Designing a minibinder against shikimate kinase

The target is shikimate kinase, an enzyme of the pathway that makes aromatic amino acids.

Target sequence: MSAPLIVLVGPMGVGKSTVGQLLAERLGTGYRDTDEDIVTAQGRAIAEIFVDEGEAAFRTLEKEAVRTALAEHEGVLALGGGAILDADTRALLAGQRVVYLSMDVEEAVKRTGLNAARPLLAVNPRKQWRELMEARRHLYEDVATAVVATDGRTPEEVTQAALDAVELKEA

The binder is a helical protein of 69 residues, starting from this sequence: QDLFSLYPPKMQRLLKRAAKQKRKEKKKKGIPVSDDETDVLLDAFEYLREKMKNNPGFAEVFYDEYGNQ

Predicted complex (target, then binder):
């Protein structure tokens, strides 16, 4: 039976990839990202899947990618920002070392490239972020073993805080 | 044509997919579609703007994949 050493959850833009790779390096293990698993398997960007087939189709692919990765991967596993929307996924996270990497709305707007977003497509990025987090924050908190704030910290500091929070030892 | 080439290749692929979806919608409603590249591109942006407005999950993914770091 395999299980990840640590699972990272949190909204896109919070640094799951950077922190996850640092964690994997310090723990002497592999890094896996379910969004990248989907992109590789589908040969399409996630936004392209949304446009081609809709959100519900993507969430079905996401649920299966998470289930597969949780069963196969023994290292650091990052989930997509919306993966915790699925109740069966949340149930699978029970008993796992789950770290929620958190970020406030002001930092999220800065980090997600909303400053560089094209004017034709930008609608109201602060409102969109607020609505997204109102729907999700409790779900992240419910699955998390620990919450690690990223605001004002380097990726290295966030990585150390995550190791401390789940009491894992470096390889 | 050359209008799509103003965007990075990843964005060009998304725009072409979005245009295809919007044009399907128009054809189902009996609304005329134009093959002029400007009109095709405008269909793409109209579709993406509607998605961005109406789906925060799409907006998150779009900003992550195309707003980039």
């Amino acid at each position: 039976m395999s299980a990840p050493l640590i699972v990272l959850v949190g909204p896109m833009g919070v640094g799951k990839s950077t922190v996850g790779q640092l964690l994997a390096e310090r723990l002497g293990t592999g890094y896996r990202d379910t969004d990248e698993d989907i992109v590789t398997a589908q040969g399409r960007a996630i936004a392209e899947i949304f446009v081609d087939e809709g959100e519900a189709a993507f969430r079905t692919l996401e649920k299966e990618a998470v289930r597969t990765a949780l069963a196969e991967h023994e290292g650091v596993l990052a989930l997509g920002g919306g993966a915790i929307l699925d109740a069966d996924t949340r149930a699978l996270l029970a008993g796992q070392r789950v770290v929620y990497l958190s970020m406030d709305v002001e930092e999220a707007v800065k980090r997600t490239g909303l400053n560089a977003a094209r004017p034709l497509l930008a609608v109201n990025p602060r409102k969109q972020w607020r609505e997204l987090m109102e729907a999700r924050r409790h779900l992240y908190e419910d699955v998390a073993t620990a919450v690690v704030a990223t605001d004002g910290r380097t990726p290295e500091e966030v990585t150390q805080a995550a190791l401390d929070a789940v009491e894992l030892k470096e390889a | 044509q050359d209008l799509f080439s103003l965007y990075p290749p990843k964005m060009q692929r998304l725009l072409k997919r979005a245009a295809k979806q919007k044009r399907k919608e128009k054809k189902k409603k009996g609304i005329p579609v134009s093959d002029d590249e400007t009109d095709v591109l405008l269909d793409a942006f109209e579709y993406l703007r509607e998605k961005m407005k109406n789906n925060p999950g799409f907006a998150e993914v779009f900003y992550d994949e195309y707003g980039n770091q």

The site on the target includes a helical stretch bearing Ile46, Ala47, Phe50 and Val51, with the acids Glu48, Asp52 and Glu55 alongside. Loops contribute Met12, Leu114, Leu120, Leu121 and Val123, and another helix supplies Gln128, Leu132 and Arg136.

Every structure and every effect on binding described here comes from computation, not experiment. Each mutant is made from, and compared with, the best design so far, called the reference.

1. What happens with Arg13→Lys and Leu14→Asp in the binder's first helix? Predicted affinity is far lower. In the reference, Arg13 forms a salt bridge with the target's Glu48, and Leu14 rests against its Ala47, Glu48 and Val51. The mutant cannot be placed reliably on the target. Lysine keeps the positive charge, whereas aspartate brings a negative one to a partly nonpolar, partly acidic surface. That makes aspartate the likelier culprit, though the pair does not prove it.

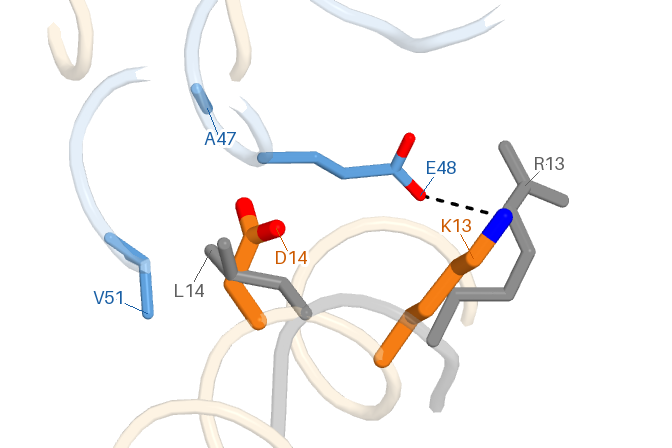
Leu14→Asp and Arg13→Lys near the target's Ala47, Glu48 and Val51, with old side chains gray, new ones orange and target residues blue. Here and below, any dashes link polar atoms that lie close in one sampled model; the discussion ignores those that don't recur across predictions.

2. How does the binder fare with Arg17→Lys and Asn55→Arg? It is much less likely to bind, by the model. Arg17 forms salt bridges with the target's Glu48 and Asp52, while Asn55, in a binder loop, hydrogen-bonds to the target's Glu55. The mutant's position is too uncertain to show new contacts. Lysine may bridge the acids less well than arginine's broad tip, or the new arginine may crowd the loop.

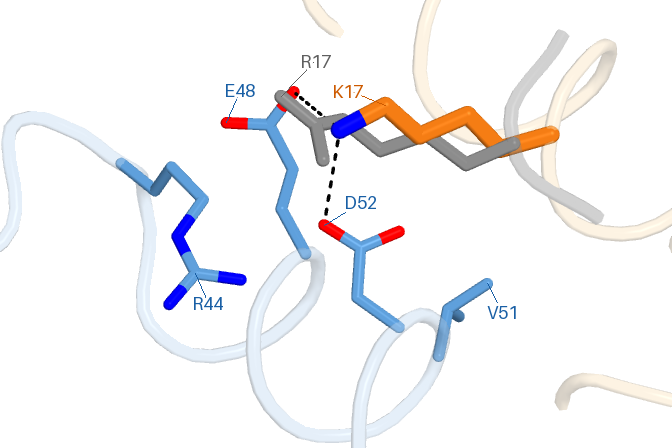
Arg17→Lys beside the target's Arg44, Glu48, Val51 and Asp52.

3. What does Phe45→Met do in the binder's second helix? The mutant ranks about level, and the reference stays. Methionine lies against the target's Leu120 and Leu121, just as phenylalanine does. These leucines seem content with a nonpolar partner, whether or not it has a ring.

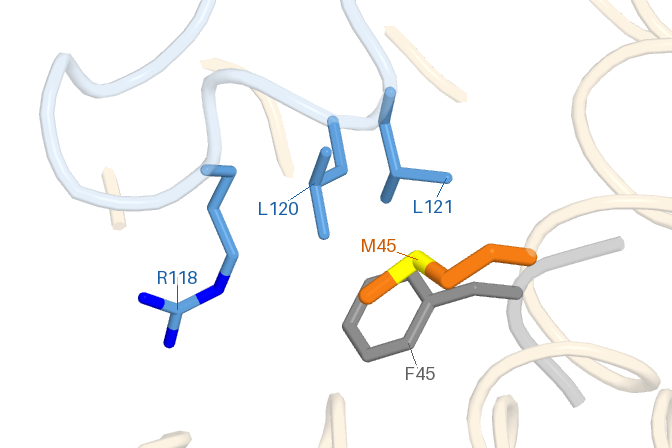
Phe45→Met with the target's Arg118, Leu120 and Leu121.

4. What about Leu48→Trp in the second helix with Glu65→Leu in the third? The pair is predicted to weaken binding greatly. Leu48 only grazes the target's Val51 and Leu121, and tryptophan settles against Val51. Glu65 lies along the target's Ala45 and Ile46 and hydrogen-bonds to the backbone of Ile46 and Ala47, bonds that a leucine side chain cannot make. Leu65 has no lasting contact, and the binder's Phe58 and Glu60 also lose some of theirs. A lost anchor is a plausible cause, but tryptophan's bulk may contribute.

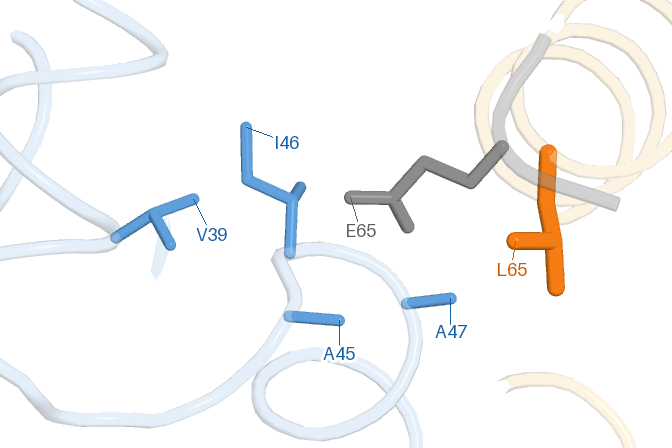
Glu65→Leu near the target's Val39, Ala45, Ile46 and Ala47.

5. Where do Phe45→Trp and Asp64→Lys leave the binder? Predicted affinity is essentially unchanged. Tryptophan keeps the contacts with the target's Leu120 and Leu121. Lysine, in the third helix, touches the target's Met12 as aspartate does and adds a salt bridge to its Asp35. A new charge pair need not bring a gain, perhaps because both partners must give up water to form it.

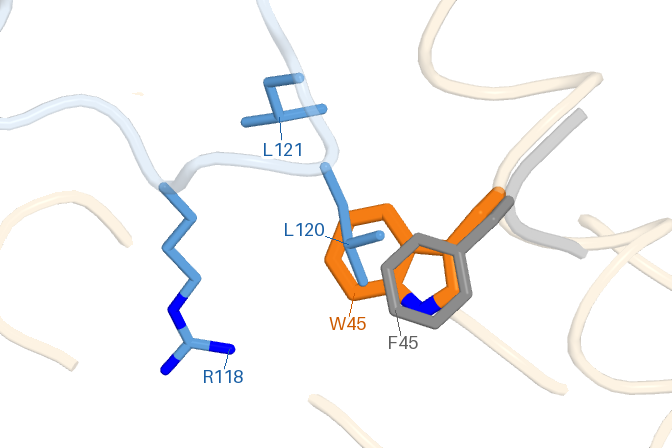
Phe45→Trp beside the target's Arg118, Leu120 and Leu121.

6. What follows from Phe58→Pro and Ala59→Lys in the third helix? This mutant is far inferior by the score. Phe58 covers the target's Ala47, Phe50 and Val51, while Ala59 only brushes its Gln128. No trustworthy arrangement of the complex emerges after the replacements. Proline removes a large nonpolar surface and can distort a helix, which could explain the result, although lysine is not tested alone.

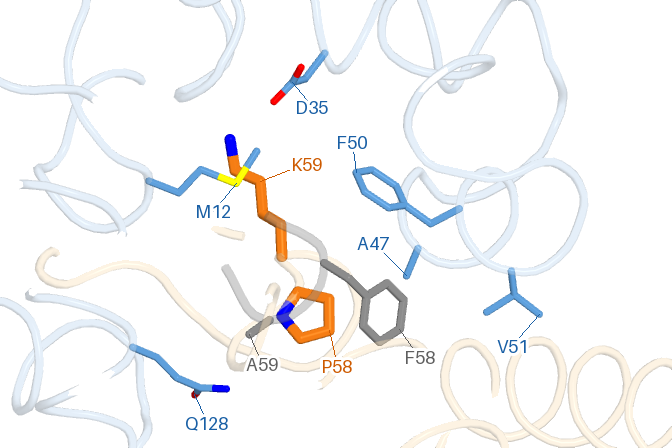
Phe58→Pro and Ala59→Lys, overlaid on the reference's pose, with the target's Ala47, Phe50, Val51 and Gln128.

7. Does Gln21→Met in the first helix change anything? The model finds it about as likely to bind as the reference. Both side chains touch the target's Val51, so making this contact more nonpolar appears to add little. The starting design remains the reference.

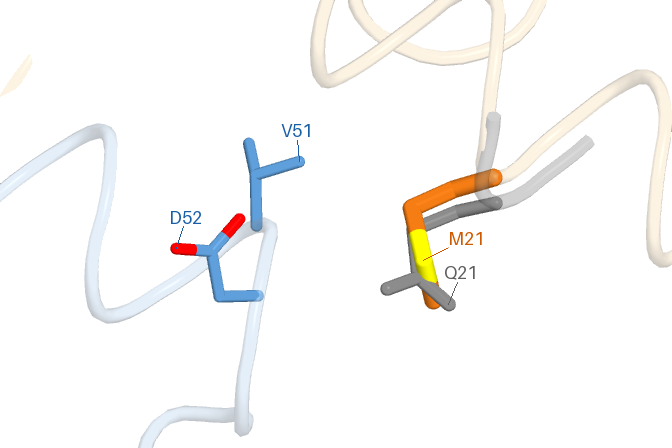
Gln21→Met next to the target's Val51 and Asp52.

8. What is the effect of Lys51→Tyr in the second helix? It is predicted to strengthen binding, and this mutant becomes the reference. Lysine leans on the target's Phe50. Tyrosine reaches both Phe50 and Val51 and hydrogen-bonds to the backbone of Phe50, while the binder's Gln21 gains a bond to the backbone of the target's Val51. An uncharged side chain with a broad nonpolar face probably suits this patch better than lysine does.

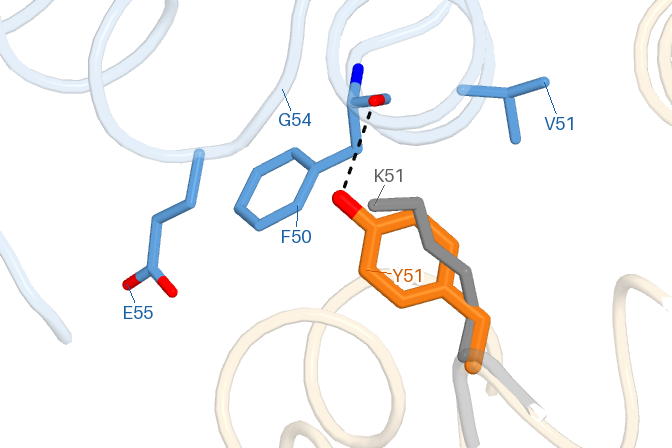
Lys51→Tyr with the target's Phe50, Val51, Gly54 and Glu55.

9. How does Phe45→Trp combine with Asn68→Ser, near the binder's end? The mutant ranks about the same, and neither replacement is kept. Tryptophan again meets the target's Leu120 and Leu121. Asn68 hardly reaches the target's Gly113 and serine makes no persistent contact, so there seems to be little at stake there.

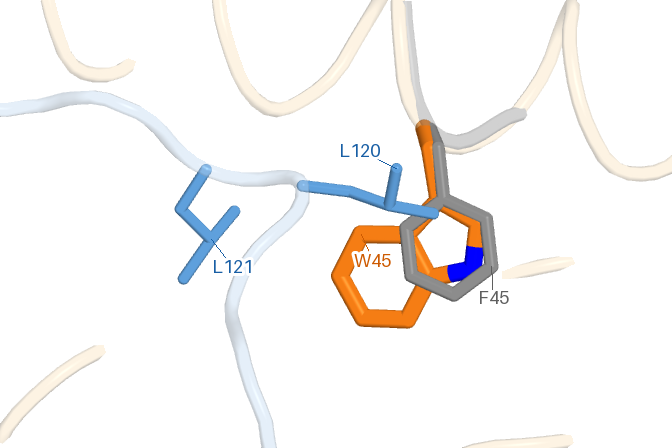
Phe45→Trp alongside the target's Leu120 and Leu121.

10. What comes of Glu60→Gln in the third helix? Predicted affinity hardly moves. Glutamate touches the target's Met12 and Leu132, hydrogen-bonds to the Met12 backbone and forms a salt bridge with its Arg136. Glutamine loses those polar links but keeps the nonpolar contacts and adds the target's Trp129. The negative charge therefore looks dispensable when a neutral side chain of similar shape takes its place.

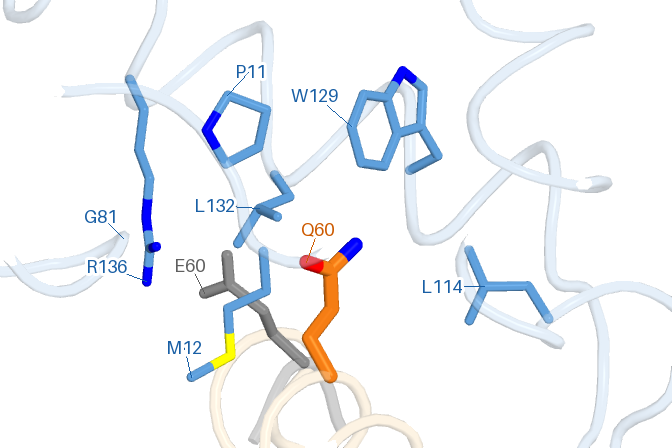
Glu60→Gln among the target's Met12, Trp129, Leu132 and Arg136.

11. And what of Glu60→Arg together with Tyr47→Met? The mutant ranks far lower. In the reference, Tyr47 of the second helix contacts the target's Val51, and Glu60 pairs with the target's Arg136. The model finds no dependable placement for the mutant. Since glutamine is tolerated at 60, the lost salt bridge alone is an unlikely cause. Arginine's length and positive charge near Arg136 may be responsible, as may the loss of the tyrosine ring.

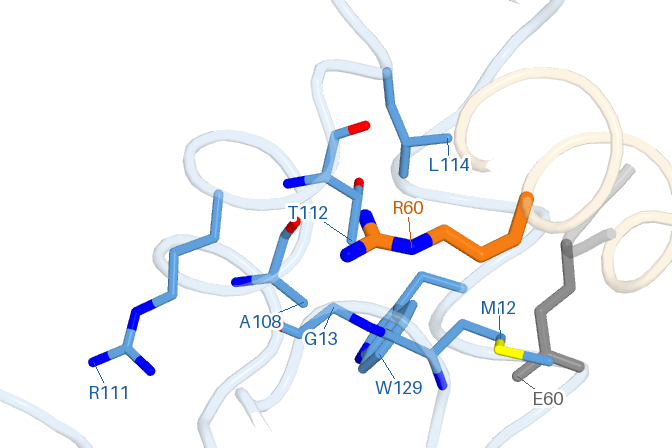
Glu60→Arg, superimposed on the reference's pose, near the target's Met12, Arg111, Leu114 and Trp129.

12. What does Leu14→Arg do on its own? It is predicted to weaken binding severely. Leucine's fit against the target's Ala47, Glu48 and Val51 gives way to a complex too uncertain to interpret. One might expect Glu48 to welcome a positive charge, yet mutants with either charge at 14 fare badly. The position seems to need a compact nonpolar side chain.

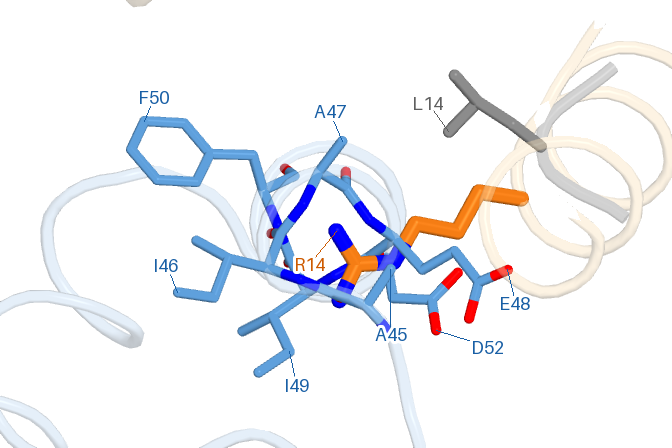
Leu14→Arg, laid onto the reference's pose, by the target's Ala47, Glu48, Phe50 and Asp52.

13. How does the binder respond to Arg17→Glu? It is inferior by the score. Arginine pairs with the target's Glu48 and Asp52, despite lying close to its Arg44. Glutamate still touches the target, at Val51 and Asp52, but forfeits the salt bridges and sets its own negative charge beside Asp52. The acids, more than Arg44, appear to determine what suits this spot.

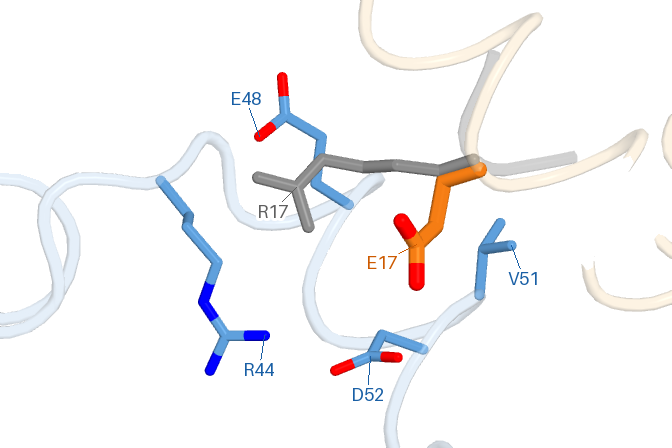
Arg17→Glu amid the target's Arg44, Glu48, Val51 and Asp52.

14. Does Met52→Ile in the second helix make a difference? The score is much the same. Methionine touches the target's Leu121 and Val123, and the shorter, branched isoleucine keeps only Val123 of these. The hydrogen bond from the binder's backbone to the target's Gln128 survives, and with it, apparently, enough of the fit.

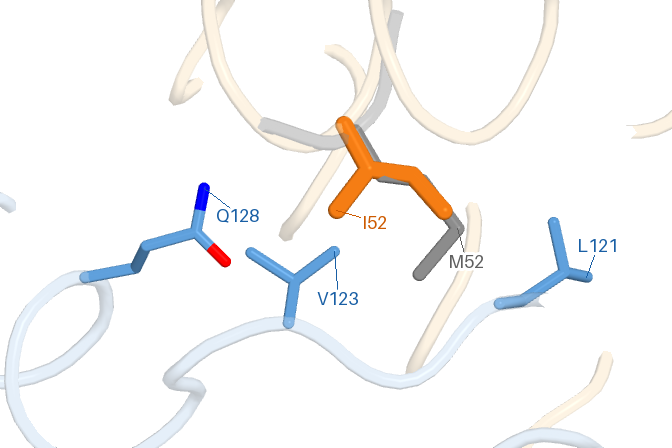
Met52→Ile near the target's Leu121, Val123 and Gln128.

15. What results from Tyr51→Leu and Tyr63→Phe? Predicted affinity is about equal, so the reference keeps both tyrosines. Leu51 still covers the target's Phe50 and Val51, without tyrosine's hydrogen bond. In the third helix, Tyr63 touches the target's Leu114 and Val123, whereas phenylalanine meets Thr112, Leu114, Pro125, Gln128 and Trp129. The binder's Met52 and Asn55 also lose hydrogen bonds. Nonpolar coverage may be what counts at 51, though gains and losses could be cancelling.

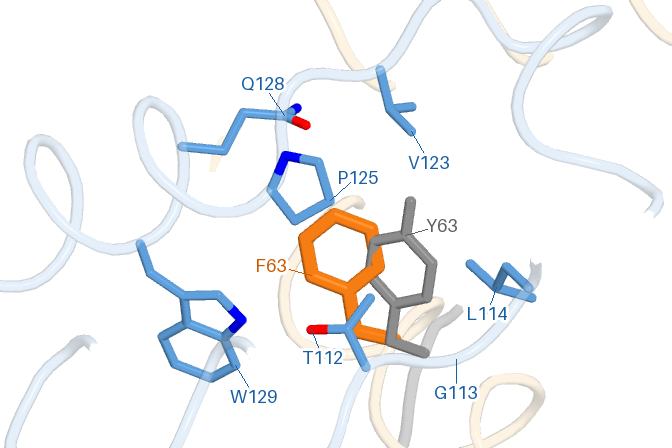
Tyr63→Phe with the target's Thr112, Leu114, Val123, Pro125, Gln128 and Trp129.

16. What do Gly57→Ser and Asp64→His do in the third helix? The mutant is more likely to bind, by the model, and becomes the reference. Glycine scarcely contacts the target's Phe50 and Arg136. Serine nestles against Phe50 and hydrogen-bonds to the target's Glu55, Arg59 and Arg136, its hydroxyl being able both to donate and to accept. Histidine touches the target's Met12 as aspartate does. The new contacts point toward serine, but neither replacement is tested alone.

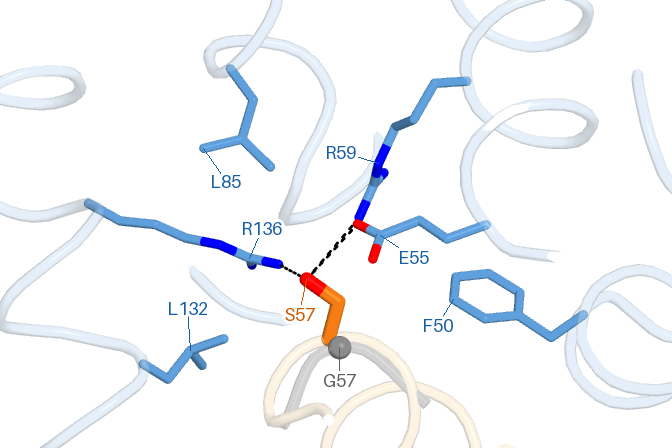
Gly57→Ser among the target's Phe50, Glu55, Arg59 and Arg136.

The best design overall carries Lys51→Tyr, Gly57→Ser and Asp64→His. It ranks higher than the start, and its interface is modelled with confidence.

Final sequence: QDLFSLYPPKMQRLLKRAAKQKRKEKKKKGIPVSDDETDVLLDAFEYLREYMKNNPSFAEVFYHEYGNQ

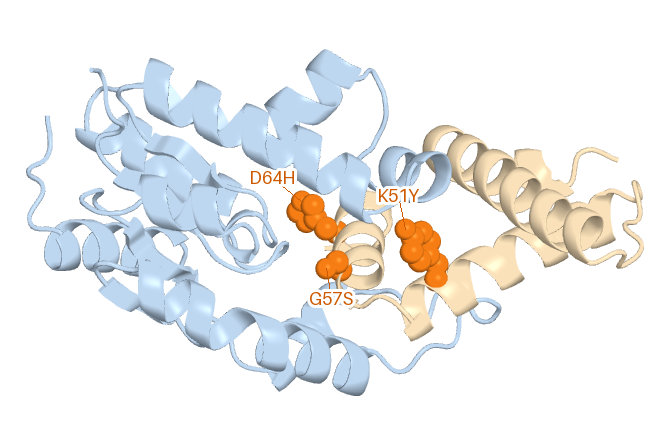
The whole final complex, with the target pale blue, the binder pale orange and the side chains that differ from the start as orange spheres.

What, then, does this target want from a binder? The predictions favor nonpolar cover over the target's Ala47, Phe50 and Val51, supplied by the binder's Leu14, Phe58 and Val61 and by tyrosine, or perhaps leucine, at 51. They favor arginine at binder position 17, facing the target's Glu48 and Asp52. With less certainty, since the evidence comes from paired replacements, they favor glutamate at 65 to hold the target's backbone at Ile46 and Ala47, and serine at 57, alongside histidine at 64, to reach the polar group around the target's Arg136.

The model leaves latitude among large nonpolar side chains at binder positions 45 and 52, and accepts methionine at 21 and glutamine at 60. It disfavors charge at 14 and an acid at 17. Proline at 58, leucine at 65 and arginine at 60 each appear only in poorly ranked pairs, and are best avoided until tested alone.